Substitutions in a minibinder against Stage 0 sporulation protein M

The target is Stage 0 sporulation protein M from Kurthia.

Target sequence: MYTTKIVKDEMEITTIVDQAEVAFGENLSGTVYIEGCEDEAKIDFIQLEVVRKDRITGDEKTLLKHDIQMVGNVKSKQAEMIVFEIVPDDRWMEEPTTSELILRTSLQLFGEEIMRAEDNFVYNNQ

Starting binder sequence: MKRENKLLRRRFYRLTDDNGNTFYVKATIYEIIYLDDDGKLRSKYIITTEYRSDDDDDDIDDLVFKLARKILREL

A model of the two together, with the target as the first chain:
Amino acid sequence: MYTTKIVKDEMEITTIVDQAEVAFGENLSGTVYIEGCEDEAKIDFIQLEVVRKDRITGDEKTLLKHDIQMVGNVKSKQAEMIVFEIVPDDRWMEEPTTSELILRTSLQLFGEEIMRAEDNFVYNNQ
Amino acid sequence: MKRENKLLRRRFYRLTDDNGNTFYVKATIYEIIYLDDDGKLRSKYIITTEYRSDDDDDDIDDLVFKLARKILREL
């Protein structure tokens, strides 16, 4: 199960992936939840990155970015849900024995340092 | 009607960086119509922009953010 969370004050950004093992040719899909945000206008962007990381060296290469920006003020404390579907490409299968795939969530609030959370997912090439 | 997601637009944009290199951005716009805590109908827009990343990508991020902001201002 893939779940990552960024916590800032009362706000929580949760990324949930539908299946952490993605079959060949299928999309990496899931939902970003925004909870406890009194004013969504404070959010500059949320970015999802698919990253390949070398297990030995730690070298990272970002393969794809999926940005989320919102306009319109939400004054409710109800959770906001933003569905995503990320289409794989051939680079997701490169170096499968020496590298791992990561989905990284970044939160940029205006006037603040960027915050990140990440975990691994698996892309099967069978 | 508590919350309704409506796909308004999905388009591919070709952008050119300062070096003359081109890249493609898939932009998807949703309108979300919901009832606020007071029972009043509200709407907001969510834009997603998806693009392939290669080495030294920080410069093209700004181009993509500017594109997204321009699209949202025209709604």
């Amino acid at each position: 199960m893939y779940t990552t969370k960024i916590v800032k004050d009362e706000m929580e950004i949760t990324t949930i992936v539908d299946q952490a093992e993605v079959a060949f040719g299928e999309n990496l899909s899931g939902t970003v939840y925004i909870e406890g945000c009194e004013d969504e206008a404070k959010i500059d962007f949320i970015q999802l990155e698919v990253v390949r990381k070398d297990r030995i060296t730690g070298d990272e290469k970002t393969l794809l970015k999926h940005d989320i920006q919102m306009v319109g003020n939400v004054k409710s404390k109800q959770a906001e849900m933003i569905v995503f579907e990320i289409v794989p490409d051939d680079r997701w299968m490169e170096e499968p024995t020496t590298s791992e795939l990561i989905l990284r969530t970044s939160l940029q609030l205006f006037g603040e340092e960027i915050m990140r959370a990440e975990d691994n997912f698996v892309y099967n090439n069978q | 009607m508590k919350r309704e997601n409506k796909l308004l637009r999905r388009r591919f944009y070709r952008l050119t960086d300062d070096n003359g290199n081109t890249f493609y951005v898939k932009a998807t716009i949703y309108e979300i119509i919901y009832l606020d805590d007071d029972g009043k109908l509200r709407s907001k827009y969510i834009i997603t922009t998806e693009y392939r990343s290669d080495d030294d990508d920080d410069d093209i991020d700004d181009l993509v953010f500017k594109l997204a902001r321009k699209i949202l201002r025209e709604l």

All structures here, and every gain, loss or lack of change in binding, are computed estimates rather than measurements.

1. When E50Q/S53I is introduced into the starting design, predicted binding improves. Binder Gln50, in the third strand, keeps glutamate's contact with target Leu64 and hydrogen bond to His66, and also reaches Ile86 and bonds to the Glu85 backbone. Its amide can donate hydrogen bonds, as a carboxylate cannot. In the following loop, binder Ile53 retains serine's backbone bonds to target Leu63 and Arg91, while its nonpolar contact extends from Thr62 to Leu63 and Lys65. Either substitution could account for the gain, and both enter the running best.

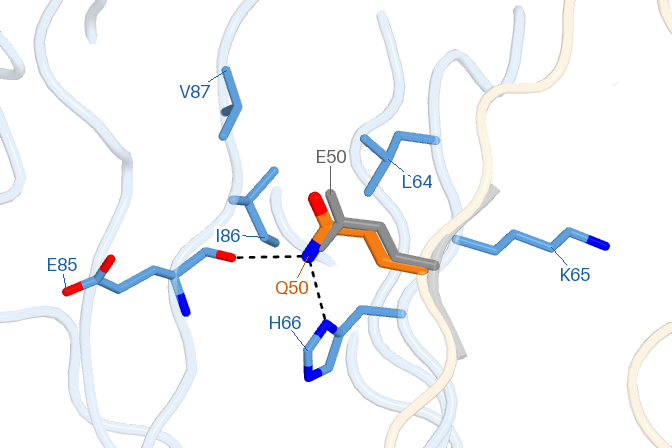
E50Q beside target Leu64, His66, Glu85 and Ile86, with the old side chain gray, the new one orange and target residues blue. Only one of the repeated predictions is pictured each time, with dashes for its possible hydrogen bonds; a bond that most other predictions lack is treated as absent in the text.

2. Next to the running best, the Y34H/S43Q variant is predicted to bind about equally well. Binder Tyr34, in the second strand, only brushes target Asn73, and histidine is similarly tentative near Ser76 and Gln78. Neither serine nor glutamine at binder position 43 engages the target consistently. Little seems to be at stake at either site, and neither substitution is kept.

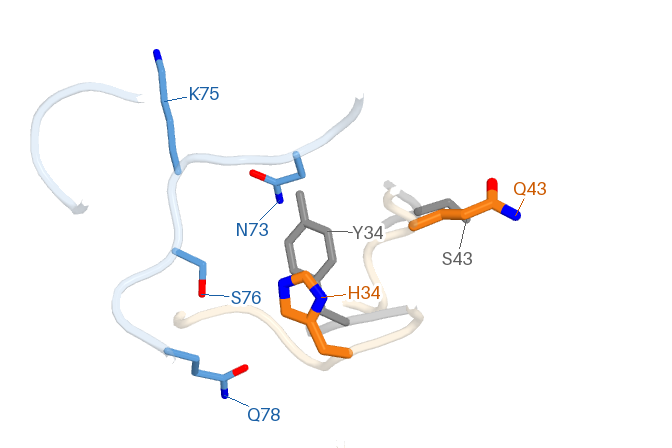
Y34H/S43Q with target Asn73, Lys75, Ser76 and Gln78.

3. Q50K/A68Q is expected to bind more loosely than the running best. Binder Lys50 still bonds to the target's Glu85 backbone, but it loses the contacts with Leu64 and Ile86 and merely rests against His66 without a hydrogen bond. In the binder's helix, Gln68 bonds to target Asp67 and meets Gln69, which alanine hardly reached, while binder Ile47 and Thr48 lose side-chain contacts. A charged amine may fit position 50 less well than an amide, although Gln68 could share the blame. The pair is dropped.

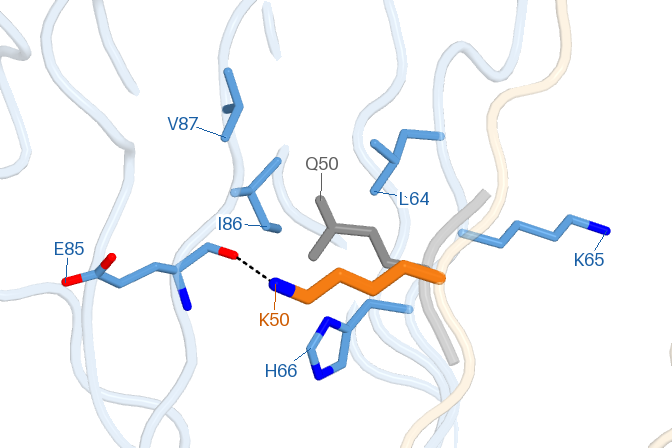
Q50K with target Leu64, His66, Glu85 and Ile86.

4. L35Q/R52Y leaves the design an equally good binder in prediction. Binder position 35 has no lasting hold on the target with either residue. At the end of the binder's third strand, Tyr52 trades arginine's salt bridge to target Asp89 for contact with Leu64 and Asp89 and a hydrogen bond to the Val87 backbone. A few contacts fade elsewhere, including that of binder Gln50 with target Ile86. Gains and losses may cancel, and the running best stands.

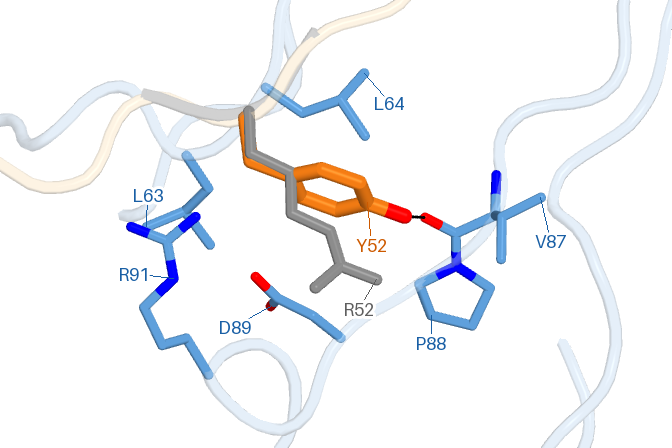
R52Y with target Leu64, Val87, Asp89 and Arg91.

5. With R3Y/Y45P introduced, predicted binding holds steady. In the binder's first strand, Tyr3 gives up arginine's hydrogen bond to target Gln78 and salt bridge to Glu80, and lies along Ala79, Glu80 and Met81 instead. Binder Asn5 gains contact with target Val83. Binder Pro45, which has no amide hydrogen, loses tyrosine's backbone pairing with target Val71. Either this end of the pairing is expendable or the new contacts compensate. Neither substitution is carried forward.

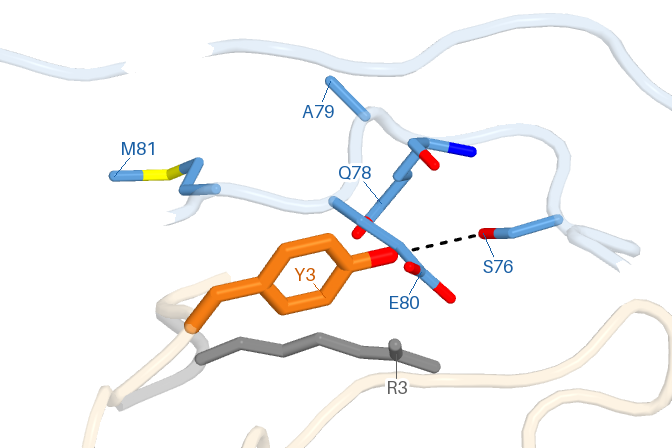
R3Y with target Gln78, Ala79, Glu80 and Met81.

6. The R3D/I32V variant is modelled to bind about as well as the running best. Binder Asp3 abandons arginine's bonds to target Gln78 and Glu80 and only grazes Met81. Shortening binder Ile32 to valine removes a faint contact with target Glu80. The Arg3 salt bridge therefore appears to contribute little, as is common for ion pairs exposed to water. The running best is unchanged.

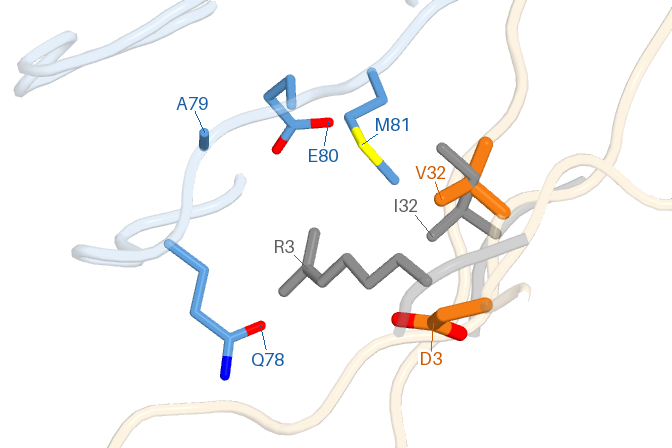
R3D/I32V with target Gln78, Glu80 and Met81.

7. N5K/I47L is predicted to bind more tightly than the running best. Binder Lys5 bonds to the backbone of target Met81, as asparagine did. Binder Leu47 preserves the backbone pairing with target Gln69 but loses isoleucine's side-chain contact there. Elsewhere, binder Ile46 gains contact with target Glu80, and binder Arg3 loses its bond to Gln78. These small shifts do not explain the gain, though added positive charge might suit the acidic target. Both substitutions join E50Q/S53I in the running best.

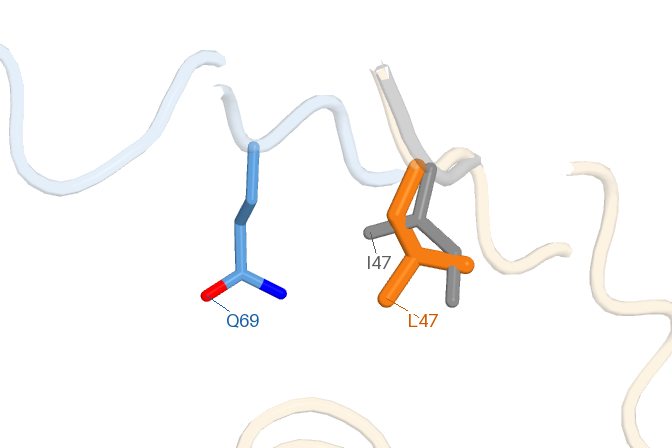
I47L beside target Gln69.

8. Y34A/I53L leaves predicted affinity about where it was. Binder Tyr34 now rests against target Val74, and alanine manages the same contact without a ring. Binder Leu53 keeps the backbone bonds to target Leu63 and Arg91 and still meets Lys65, but leans on Leu64 in place of Thr62 and Leu63. Either branched hydrocarbon seems able to cover this patch. The pair is not adopted.

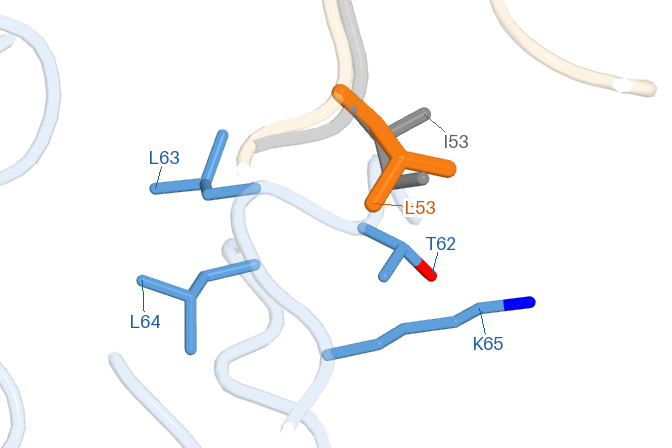
I53L with target Thr62, Leu63, Leu64 and Lys65.

9. When L35E/D55P is introduced, computed binding stays level. Binder Leu35 makes only glancing contact with target Gln78, and glutamate makes none that persists. In the binder's loop after the third strand, aspartate and proline at position 55 both just skim target Lys61. Both sites are peripheral, which probably lets them absorb changes in charge and flexibility. The running best stays.

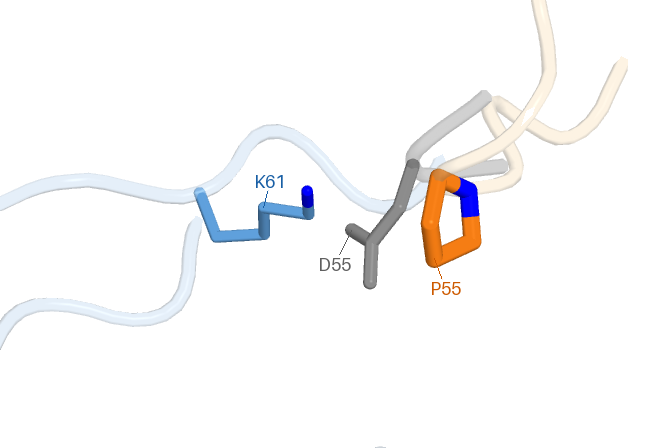
D55P near target Lys61.

10. Next to the running best, the Y34T/Y51R variant is predicted to bind worse. Binder Thr34 keeps the contact with target Val74. Binder Arg51 retains tyrosine's backbone pairing and side-chain contact with target Lys65 and adds a salt bridge to Asp67, but it also brings positive charge close to Lys65. Binder Asp61 and Leu72 stop lying against target Lys65 and Gln69, respectively. Since position 34 has accepted histidine and alanine, Arg51 is the likelier cause, perhaps through repulsion and the loss of a flat ring beside the lysine chain. Both substitutions are discarded.

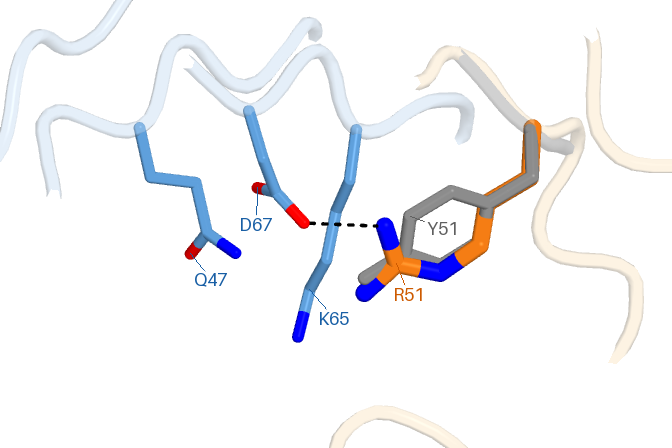
Y51R with target Gln47, Lys65 and Asp67.

11. Y45E/R52P is expected to bind far more loosely than the running best. The variant cannot be placed reliably on the target, so its contacts are unknown. Before the change, binder Tyr45 pairs with and rests on target Val71, while binder Arg52 forms a salt bridge to Asp89. Proline at 52 may distort the backbone between binder Tyr51 and Ile53, both of which pair with the target's strand. Glutamate at 45 may also be unwelcome beside a nonpolar valine. The two effects cannot be separated, and neither substitution is kept.

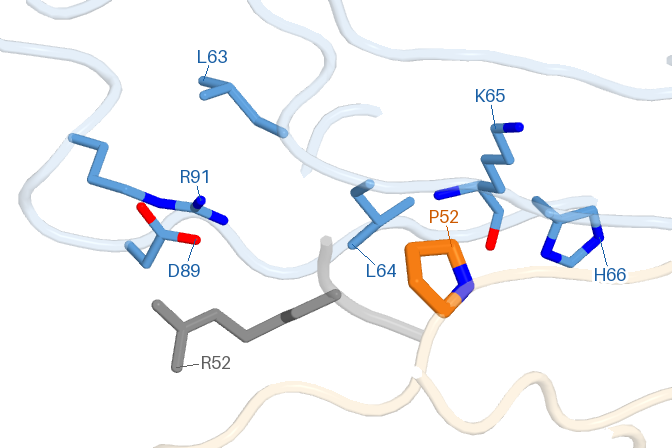
R52P, with the variant laid onto the earlier design's pose, near target Leu63, Lys65, Asp89 and Arg91.

12. R10T/L35E yields a binder of much the same predicted strength. Neither arginine nor threonine at binder position 10, in the first strand, has a settled contact with the target. Binder Glu35 again gives up leucine's faint touch on target Gln78. Both sites seem too remote for their charge to matter much, and the running best is retained.

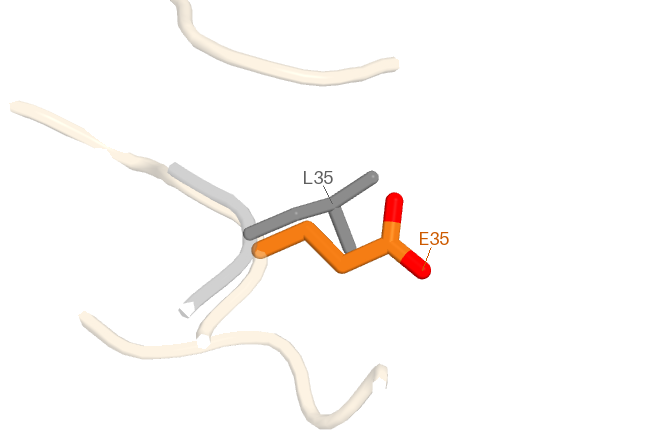
L35E, with no target residue close enough to be drawn.

13. On introducing L41I/D54E, predicted binding is essentially unchanged. Binder position 41 stays clear of the target with either isomer. In the loop, binder Asp54 forms a salt bridge with target Arg91, whereas the longer glutamate only brushes Arg91 and Lys61. Keeping the charge does not keep the geometry, but this bridge too appears dispensable. The pair is set aside.

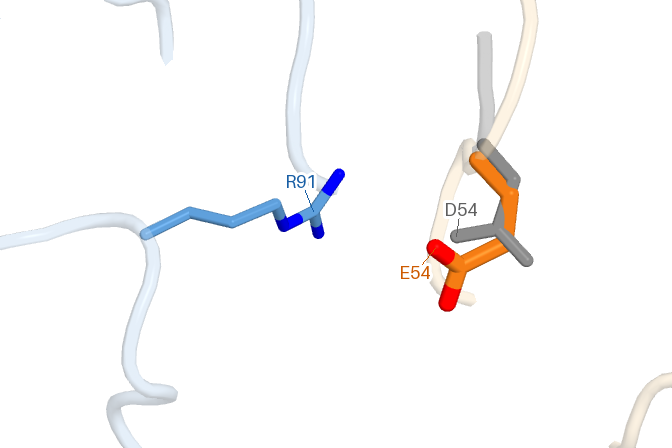
D54E near target Arg91.

14. The Y34F/D55P variant is computed to bind as well as the running best. Binder Phe34 sits against target Val74 just as tyrosine does, suggesting that the hydroxyl adds little. Binder Pro55 again makes only marginal contact with target Lys61, as aspartate does, and lies beyond the paired stretch of backbone. Neither substitution is taken up.

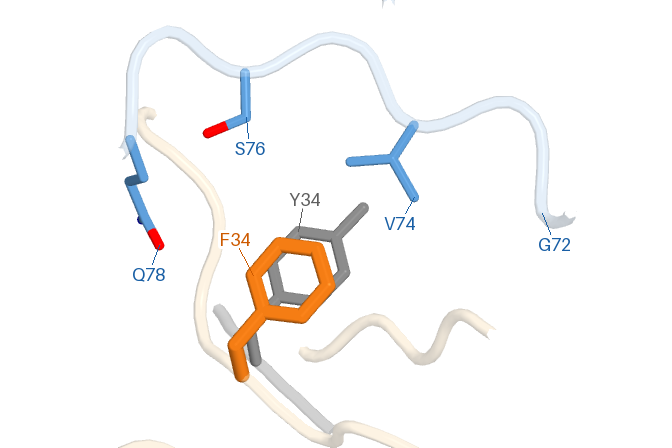
Y34F with target Gly72, Val74, Ser76 and Gln78.

15. R3E/V64L is predicted to bind more weakly than the running best. Binder Glu3 touches target Gln78 and replaces arginine's salt bridge to Glu80 with a close approach of like charges. At position 64 in the binder's helix, valine and leucine both scarcely reach target Asp67. Binder Ile46, Thr48 and Asp61 lose contacts with target Glu80, His66 and Lys65, respectively. Repulsion is a plausible cause, since the shorter aspartate tolerated in round 6 did not approach Glu80 in this way, but the bulkier Leu64 may also contribute. The pair is rejected.

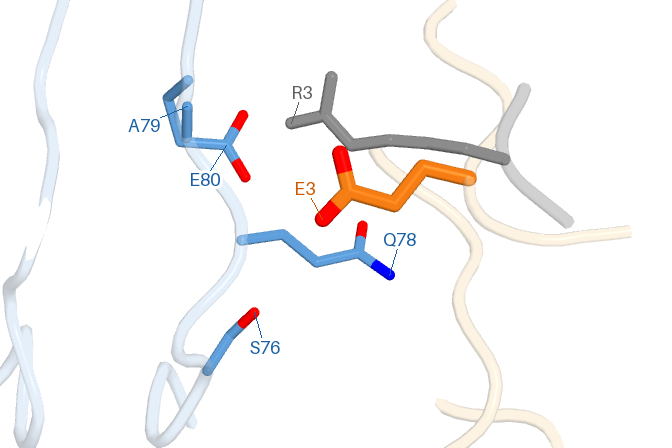
R3E with target Ser76, Gln78, Ala79 and Glu80.

16. R52N/K66E leaves an equally good binder by prediction. Binder Asn52 has only light contact with target Leu63, Leu64, Asp89 and Arg91. It forfeits arginine's attraction to Asp89 but also escapes its repulsion from Arg91, and the two may balance. Binder position 66, in the helix, does not engage the target as lysine or glutamate. The running best remains in place.

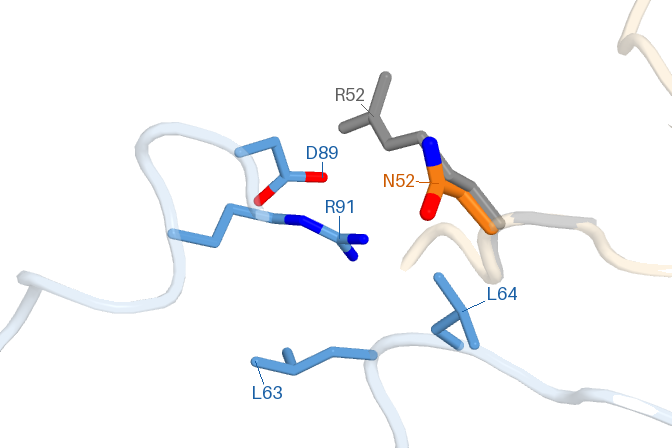
R52N with target Leu63, Leu64, Asp89 and Arg91.

17. When Y34F/F65A is introduced, predicted binding holds steady. Binder Phe34 once more preserves the contact with target Val74. In the binder's helix, Phe65 lies across target Phe45, Asp67 and Gln69, and alanine loses all of this. The contacts do not explain why removing the ring costs so little, but they evidently overstate its importance in the model. Neither substitution is kept.

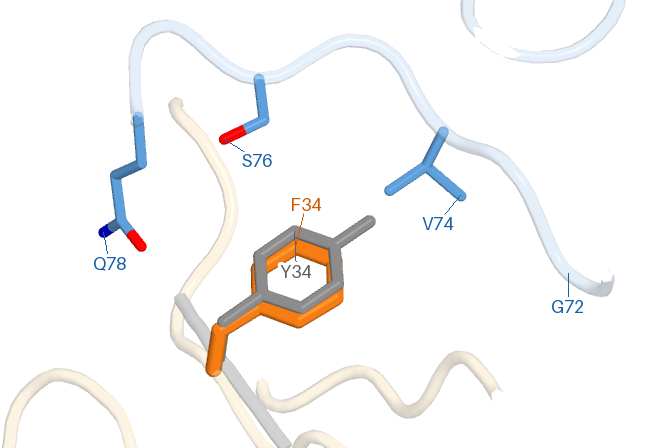
Y34F with target Gly72, Val74, Ser76 and Gln78.

The best design overall is that of round 7, carrying N5K/I47L/E50Q/S53I. It is predicted to bind better than the starting design, and its interface is modelled with confidence.

Final binder sequence: MKREKKLLRRRFYRLTDDNGNTFYVKATIYEIIYLDDDGKLRSKYILTTQYRIDDDDDDIDDLVFKLARKILREL

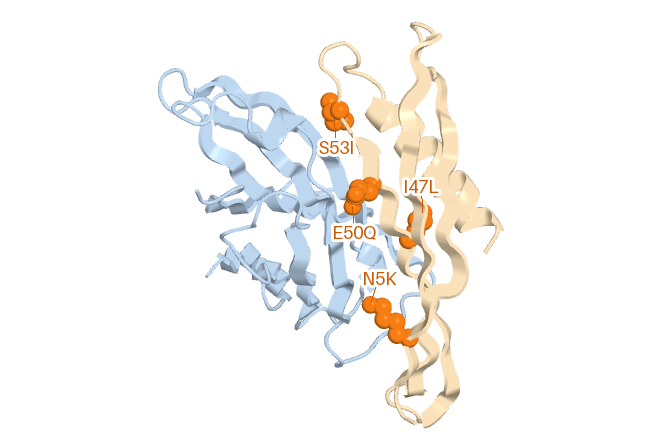
The whole final complex, with the target pale blue, the binder pale orange and the side chains that differ from the start as orange spheres.

The predictions favor a binder that pairs a strand with the target's, with binder positions 45, 47, 49, 51 and 53 bonded through the backbone to target Val71, Gln69, Asp67, Lys65 and Leu63. On that frame, they favor a neutral amide at binder position 50 to reach target His66 and the Glu85 backbone, tyrosine at 51 against Lys65, and isoleucine or leucine at 53. Binder Lys5 and Leu47 are favored as a pair, for reasons that remain unclear.

The predictions are largely indifferent to the substitutions tried at binder positions 10, 32, 35, 41, 43, 55 and 66, and to the ring at 65. The salt bridges from binder positions 3, 52 and 54 each appear replaceable. They disfavor variants with lysine at binder position 50, arginine at 51 next to target Lys65, or glutamate at 3 next to target Glu80, although each came with a second substitution. Above all, they argue against combining glutamate at 45 with proline at 52, at the two ends of the binder's paired strand.